# Fitting an antibody to a helical DUF222 surface

A lone tryptophan sits among the glutamates and aliphatic side chains of a mostly helical site on our target, a DUF222 domain-containing protein from Micromonosporaceae. The sequence shown may be just one domain of it.

Target: MDDFDTDEPTAADLAAIEIEEPLINAELEWLTAEITLLDAAERGRVNEMDARRVRRAEHAVIRETFALVARLTRSPSPSRAA

Starting antibody Fv: VH: EVQLVESGGGLVKPGGSLKLSCTASGFTSLSLKFSWVRQTPEKRLEWVAFINLLGGRTYYPDTVKGRFTISRDNAENTLYLQMSSLKSEDTAIYYCARGLGDGGAYWGLGTTLTVSS VL: DIQMTQSPSSLSASLGGRVTITCKASQDIFMFLAWYQHKPGKGPRLLIHYADELMPGIPSRFSGSGSGRDYSFSISNLEPEDVATYYCLQGLAYQSFGAGTKLELK

Computed backbone of the complex, before any changes:
Amino acid sequence: MDDFDTDEPTAADLAAIEIEEPLINAELEWLTAEITLLDAAERGRVNEMDARRVRRAEHAVIRETFALVARLTRSPSPSRAA
Amino acid sequence: EVQLVESGGGLVKPGGSLKLSCTASGFTSLSLKFSWVRQTPEKRLEWVAFINLLGGRTYYPDTVKGRFTISRDNAENTLYLQMSSLKSEDTAIYYCARGLGDGGAYWGLGTTLTVSS
Amino acid sequence: DIQMTQSPSSLSASLGGRVTITCKASQDIFMFLAWYQHKPGKGPRLLIHYADELMPGIPSRFSGSGSGRDYSFSISNLEPEDVATYYCLQGLAYQSFGAGTKLELK
């Protein structure tokens, strides 16, 4: 708790991190796979396994991006405003 | 909604400097990949800087290496492109793009840099 | 450096028609090929990734194909909103764009 006294996250901050975590994890895997592919491409030694890893990771990034957008565009009912 | 807004473009003389900004809004994920891409007056698209946040790596084509620096504000959601030793061929509309798959899926509207005497 | 040769540089076609644009890479890019639509005053819009996979929300009249070094992009049933410049992008090693194809309606 002490290391977070000046920058302690709010409940809203924690909720934002949780909602984005699947996308962040997918992007991390994608970036890791892409670095491997880039290194191979610079050496002229691209193989299908590296390419497929990037493709799978890319699909995950796209899936999680659109899942997040869908979740964020869902509005709760404004029943309390009346 | 996810929005990227570039700013800081303008008119600069050859040899001058300018810093572009890109502010993201909407879902604010710690995006791990950003790029700057420019559209020349001839309507060509060229990447000019690429940052991947895993290990803080930055990449540049030879045409701008040593003159342009991509960086991120530690307060976040703002990406920068510091440009120096500007040349007339740097005249372009500059877009920032958030990485997704084999290219950026989210792009701004662009900010215009004109390098002219 | 991976170079992308895109052709043609411009097209003119009728509403309801079909057009095809090609890109050739200087080396095998293993299907890491995207197609973008760009209209003045807007940012580029990603239509197709991984050579033949439509992005969510993109109409099926857009399509892509190809492998290795040779890739194609087609628009069928042309509509007025399809007037734009189209670019291919290789994403295997860094980024390289094709020179663009300006589409106009007759």
């Amino acid at each position: 708790m002490d290391d977070f006294d000046t920058d302690e996250p709010t409940a809203a901050d924690l909720a934002a991190i949780e909602i984005e975590e699947p996308l962040i994890n997918a992007e991390l895997e994608w970036l890791t796979a892409e670095i491997t592919l880039l290194d191979a491409a610079e050496r002229g030694r691209v193989n299908e396994m590296d390419a497929r890893r990037v493709r799978r990771a890319e699909h995950a990034v796209i899936r999680e991006t659109f899942a997040l957008v869908a979740r964020l565009t869902r509005s709760p009912s404004p029943s309390r405003a009346a | 909604e996810v929005q990227l807004v570039e700013s800081g473009g303008g008119l600069v003389k050859p040899g001058g400097s300018l810093k572009l900004s890109c502010t993201a809004s909407g879902f604010t994920s710690l995006s791990l990949k950003f790029s700057w891409v420019r559209q020349t007056p001839e309507k060509r698209l060229e990447w000019v800087a690429f940052i991947n946040l895993l290990g803080g790596r930055t990449y540049y084509p030879d045409t701008v290496k040593g003159r342009f620096t991509i960086s991120r504000d530690n307060a976040e959601n703002t990406l920068y492109l510091q440009m120096s030793s500007l040349k007339s061929e740097d005249t372009a509309i500059y877009y920032c793009a958030r990485g997704l798959g084999d290219g950026g899926a989210y792009w701004g509207l662009g900010t215009t840099l004109t390098v002219s005497s | 450096d991976i170079q992308m040769t895109q052709s043609p540089s411009s097209l003119s076609a009728s509403l309801g028609g079909r057009v095809t644009i090609t890109c050739k890479a200087s080396q095998d890019i293993f299907m890491f090929l995207a197609w973008y639509q760009h209209k003045p005053g807007k940012g580029p819009r990603l239509l197709i990734h991984y050579a033949d996979e439509l992005m969510p929300g993109i109409p099926s009249r857009f399509s892509g194909s190809g492998s290795g070094r040779d890739y194609s992009f087609s628009i069928s049933n042309l509509e007025p909103e399809d007037v734009a410049t189209y670019y291919c992008l290789q994403g295997l090693a860094y980024q390289s764009f094709g020179a663009g194809t300006k589409l106009e309606l007759k």

All structures and binding effects here are model predictions, and none is an experimental finding. Numbering runs sequentially along each chain, without an antibody numbering scheme. Residues marked heavy or light belong to the binder, and unmarked ones to the target.

## Mutant 1

With heavy F27G, light H49W and light E53D present, the binder's hold is predicted to loosen. Originally, heavy Phe27 rests on Leu68, Val69 and Leu72, light His49 lies against Ile62, and light Glu53 engages Arg55 and His59. The mutant cannot be placed reliably on the target, so its contacts are unknown and no single edit can be blamed. The starting design stays.

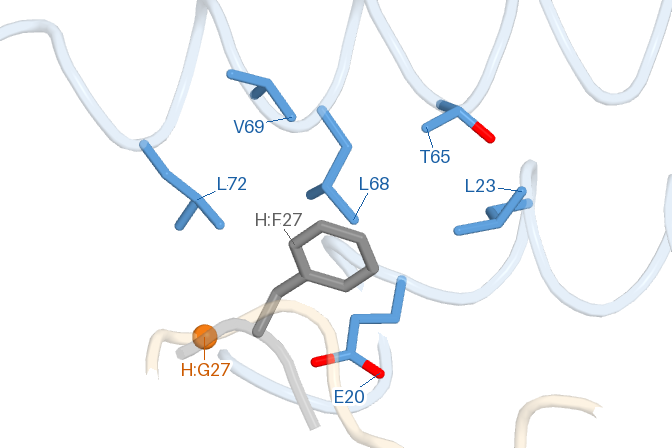
Heavy F27G near target Leu68, Val69 and Leu72, with the mutant laid onto the earlier pose (old side chain gray, new orange, target blue). Here and below, any dashes link polar atoms that lie close in one sampled model; the description keeps to bonds found in a majority of the models.

## Mutant 2

Assessed alone, heavy G101T is predicted to perform like the starting design. Glycine at this CDR-H3 position only grazes Trp30 and Glu58, whereas threonine hydrogen-bonds to both. New hydrogen bonds need not bring a net gain, perhaps because polar groups must first shed water. The edit is set aside.

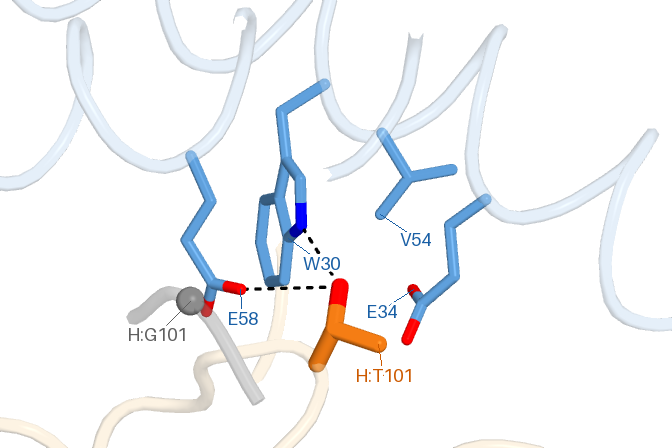
Heavy G101T near target Trp30 and Glu58, with the old binder laid onto the new pose.

## Mutant 3

Applied to the starting design, heavy F27L is computed to be binding-neutral. In CDR-H1, leucine keeps the contact with Leu68 but gives up Val69 and Leu72, suggesting that the ring's full reach is dispensable. Heavy Phe27 stays.

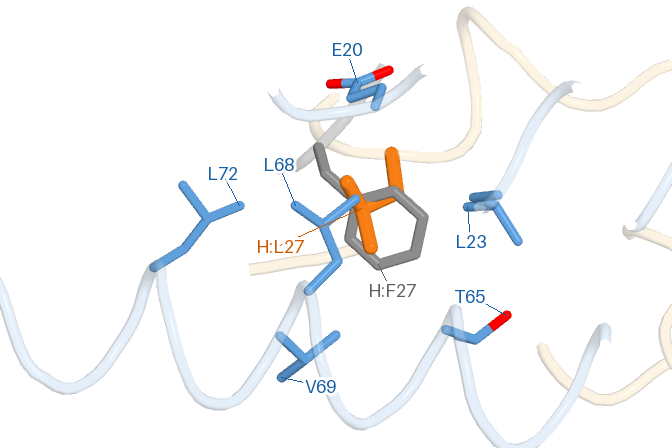
Heavy F27L beside target Leu68, Val69 and Leu72.

## Mutant 4

Light M55F makes predicted binding stronger. Methionine in CDR-L2 touches Phe66, while phenylalanine reaches Ile62 as well. A rigid ring plausibly covers this hydrophobic patch better than a flexible chain, although CDR-H1 also gains hydrogen bonds to Glu20 and Glu27. This becomes the best design so far.

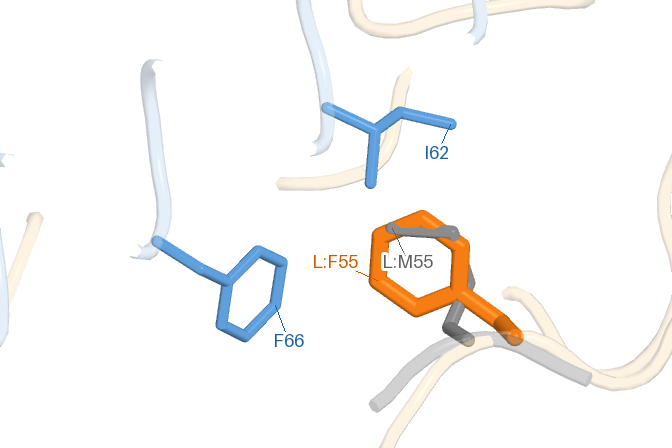
Light M55F beside target Ile62 and Phe66.

## Mutant 5

Provided heavy N52L, light F30Y and light G91S are present, the modelled hold tightens. Heavy Leu52 in CDR-H2 adds Trp30 to the Leu31 contact that asparagine made, a sensible match of nonpolar surfaces. Light Tyr30 in CDR-L1 extends from Val46 to Glu48 and Ala51. Light position 91 has no lasting contact before or after. The credit cannot be divided, and all three edits are carried forward.

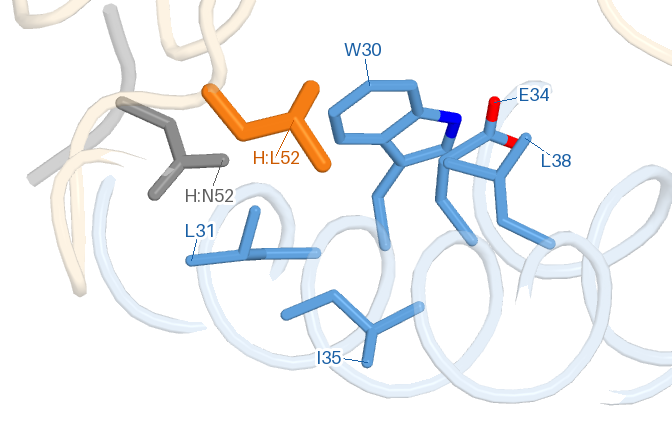
Heavy N52L near target Trp30, Leu31 and Ile35.

## Mutant 6

Heavy L30I is predicted to perform like the best design so far. Leucine in CDR-H1 only brushes Glu27, and isoleucine hydrogen-bonds to it through the backbone, which needs no particular side chain. Meanwhile, light Phe55 and light Pro56 leave Ile62. The edit is not kept.

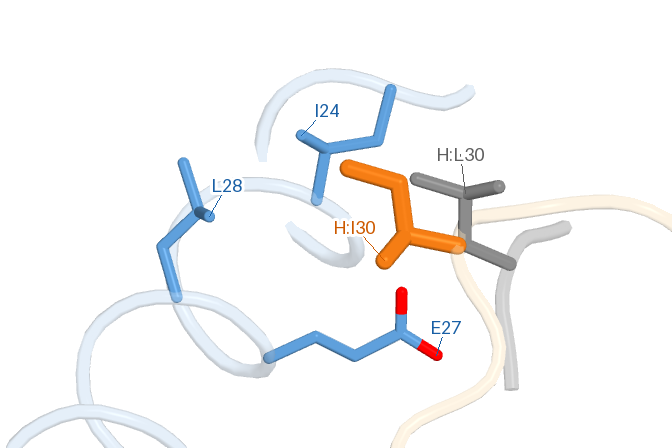
Heavy L30I beside target Glu27.

## Mutant 7

Applied to the best design so far, heavy D102F is neutral for predicted binding. It replaces a CDR-H3 aspartate lying near the like charge of Glu58 with a ring against Glu34. Any relief from repulsion may be offset by covering a carboxylate, or by contacts lost at Leu23 and Ile62. Heavy Asp102 stays.

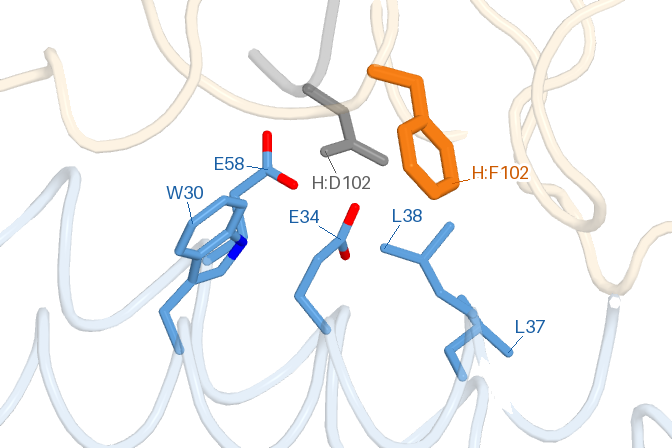
Heavy D102F near target Glu34 and Glu58.

## Mutant 8

Heavy G101T, made in the current background, strengthens predicted binding. Where glycine skims Glu58, threonine again hydrogen-bonds to Trp30 and Glu58, and now also rests against Val54. Heavy Leu100 gains contact with Trp30 and Glu58, and heavy Leu52 with Glu34. Since this edit was neutral in mutant 2, the intervening changes may have positioned the loop to profit from it. This becomes the best design so far.

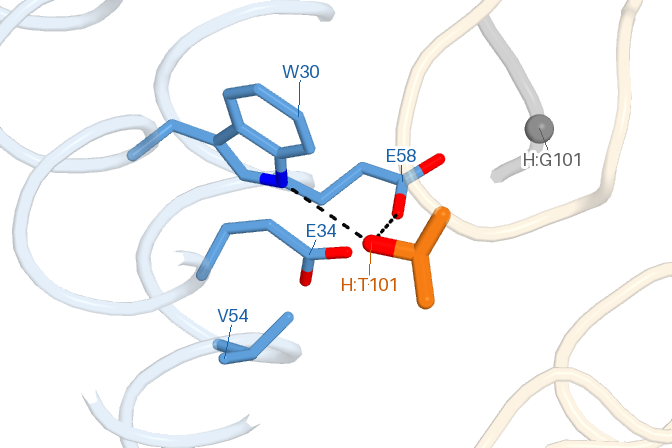
Heavy G101T near target Trp30, Val54 and Glu58, with the old binder laid onto the new pose.

## Mutant 9

With heavy F50W present, the hold is expected to loosen. Both rings lie against Leu38, so the larger one finds no new partner, while heavy Leu52 loses Glu34. Crowding is possible, but the contacts do not settle the cause. Heavy Phe50 stays.

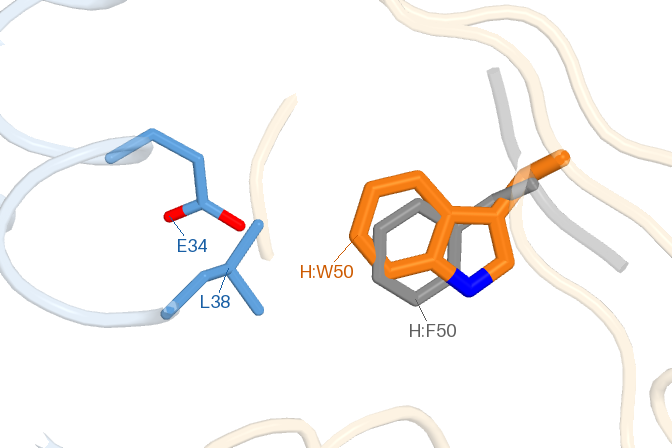
Heavy F50W beside target Glu34 and Leu38.

## Mutant 10

Assessed together, heavy K33H, heavy D102S and light Y50A are predicted to underperform the best design so far. Heavy His33 keeps lysine's contact with Trp30, and heavy Ser102 exchanges charge repulsion for a backbone hydrogen bond to Glu58. Light Tyr50 in CDR-L2 covers Arg55 and Glu58 and hydrogen-bonds to the latter, which alanine hardly reaches. That loss is a plausible cause, though heavy Leu100 and heavy Thr101 also lose Trp30. None of the edits is kept.

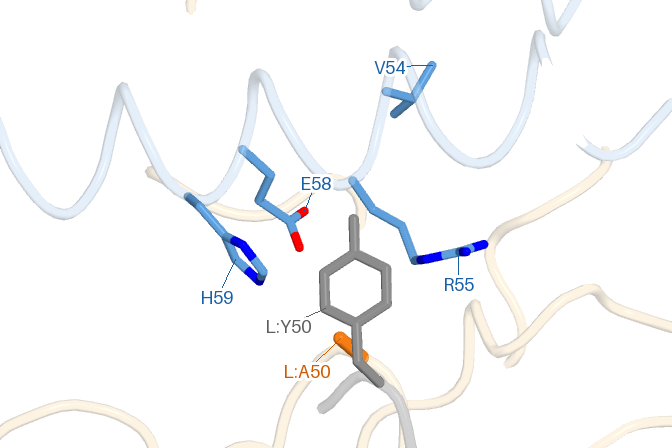
Light Y50A near target Arg55 and Glu58.

## Mutant 11

Applied alone, light E53D strongly disfavors predicted binding. Glutamate in CDR-L2 forms a salt bridge with Arg55 while both touching and hydrogen-bonding to His59. Aspartate, one methylene shorter, keeps only the salt bridge, and heavy Thr101 loses Trp30 and Val54. Charge alone is apparently insufficient without reach. Light Glu53 stays.

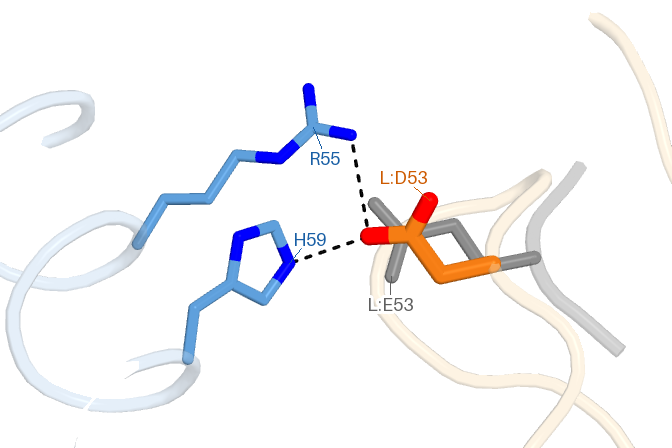
Light E53D beside target Arg55 and His59.

## Mutant 12

Heavy L30S, light F32Y and light L92V together leave predicted binding about the same. Heavy position 30 remains marginal to Glu27. Light Tyr32 keeps Leu37 and Val54 but loses Ala51, and light Val92 keeps Val46 but loses Leu37. This hydrophobic patch seems to tolerate some rearrangement. The edits are set aside.

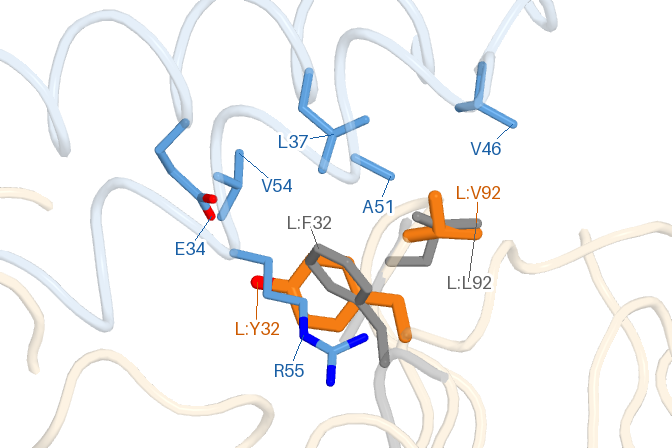
Light F32Y and light L92V near target Leu37, Val46, Ala51 and Val54.

## Mutant 13

With heavy T101V and light F32V present, the modelled hold is roughly unchanged. Heavy Val101 lacks threonine's hydroxyl and loses the hydrogen bonds to Trp30 and Glu58. Light Val32 gives up Leu37 and Val54 and scarcely meets Ala51. New hydrogen bonds, from heavy Asp102 to Glu58 and light Tyr50 to Arg55, may compensate, but the contacts do not fully explain the tolerance. Neither edit is kept.

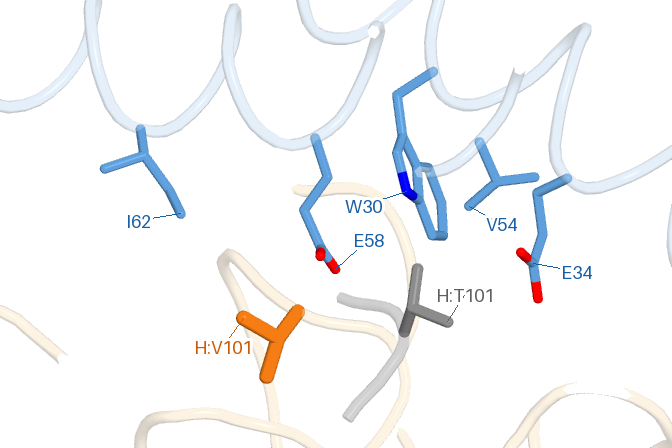
Heavy T101V near target Trp30, Glu58 and Ile62.

## Mutant 14

Assessed together, heavy T28I and light L92V are predicted to outperform the best design so far. Threonine in CDR-H1 has no stable partner, whereas isoleucine settles on the nonpolar Leu68 and Val69. Light Val92 in CDR-L3 meets Leu37 and Val46, just as leucine does. The added hydrophobic contact is an attractive explanation, but neither edit is tested alone. Both are carried forward.

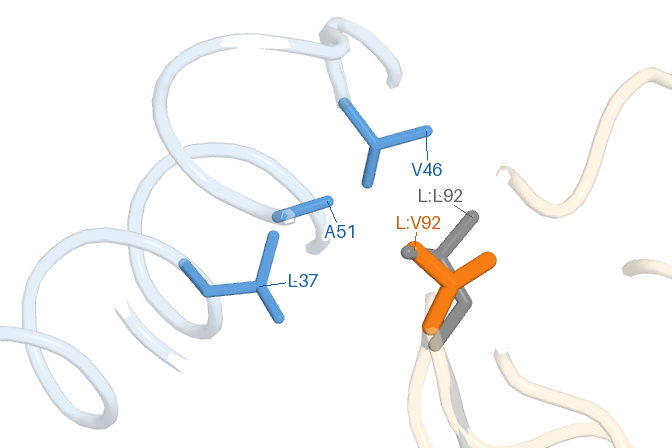
Light L92V near target Leu37 and Val46.

## Mutant 15

Applied to the best design so far, heavy K33R with heavy D102S is computed to be binding-neutral. Heavy Arg33 preserves lysine's salt bridge with Glu34 but loses Trp30. Heavy Ser102 removes a like charge near Glu34 and hydrogen-bonds to Glu58, while heavy Ile28 leaves Leu68. Gains and losses may cancel, and the edits are not kept.

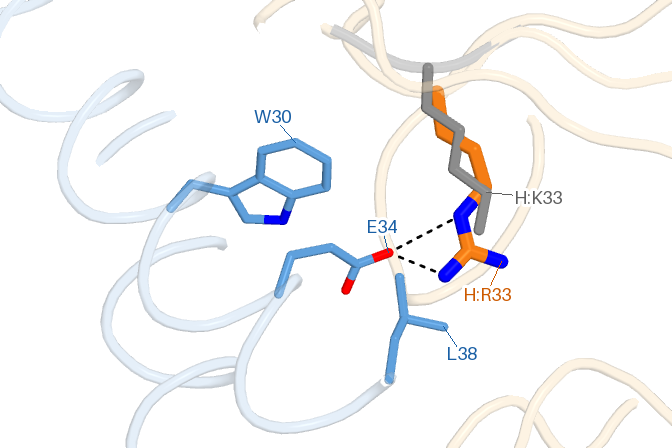
Heavy K33R beside target Trp30 and Glu34.

## Mutant 16

Heavy Y59I, light M31F and light Y50L make predicted binding much weaker. Heavy Ile59 in CDR-H2 loses tyrosine's contact with Leu38. Light Phe31 lies against Arg55, which methionine only grazes. Light Leu50 touches Arg55 and His59 but abandons Glu58 and its hydrogen bond. As in mutant 10, removing light Tyr50 accompanies a decline, although neither mutant isolates it. The edits are discarded.

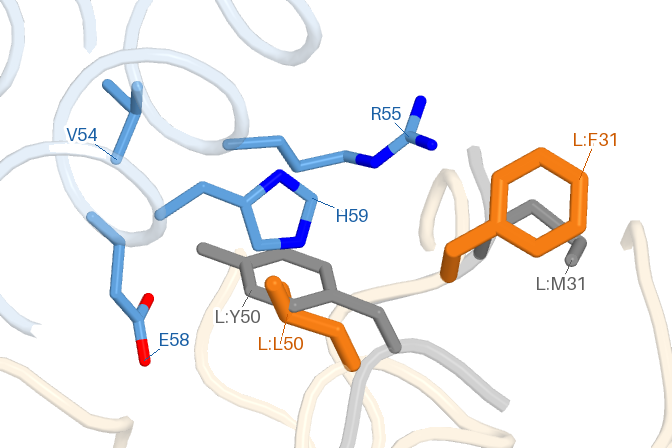
Light Y50L and light M31F near target Arg55, Glu58 and His59.

## What this target wants from a binder

The best design overall is mutant 14, which has a confidently modelled interface and is predicted to bind far better than the start. It carries heavy T28I, N52L and G101T, and light F30Y, M55F, G91S and L92V.

Final design: VH: EVQLVESGGGLVKPGGSLKLSCTASGFISLSLKFSWVRQTPEKRLEWVAFILLLGGRTYYPDTVKGRFTISRDNAENTLYLQMSSLKSEDTAIYYCARGLTDGGAYWGLGTTLTVSS VL: DIQMTQSPSSLSASLGGRVTITCKASQDIYMFLAWYQHKPGKGPRLLIHYADELFPGIPSRFSGSGSGRDYSFSISNLEPEDVATYYCLQSVAYQSFGAGTKLELK

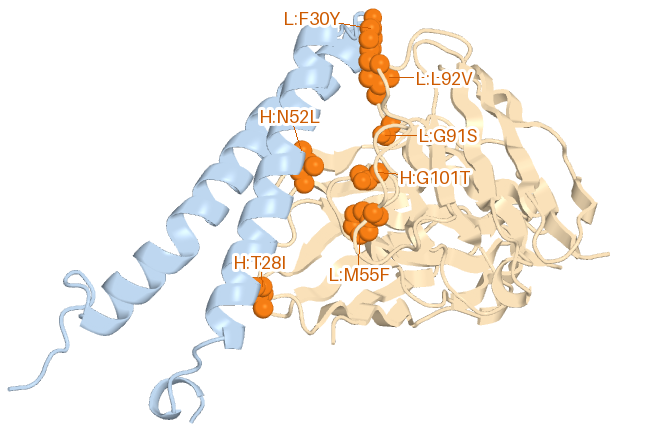
The final complex, with the target pale blue, the binder pale orange and side chains that differ from the start as orange spheres.

The predictions favor nonpolar cover along the helices: leucines at heavy 32, 52 and 100 around Trp30, isoleucine at heavy 28 on Leu68 and Val69, and aromatic rings at heavy 50, heavy 59 and light 94 on Leu38. Light Tyr30 and light Val92 cover the region around Val46. Phenylalanine is favored at light 55, although its direct contacts do not persist in the final model.

Among polar positions, the clearest predicted preference is for glutamate at light 53, long enough to engage both Arg55 and His59. The favored design also pairs heavy Lys33 with Glu34 and offers Glu58 hydrogen bonds from light Tyr50 and heavy Thr101, whose benefit depends on its surroundings.

The predictions argue against shortening light Glu53, enlarging heavy Phe50 to tryptophan and, less certainly, replacing the tyrosines at light 50 and heavy 59. Removing the charge at heavy 102 brings no predicted gain in any combination tried.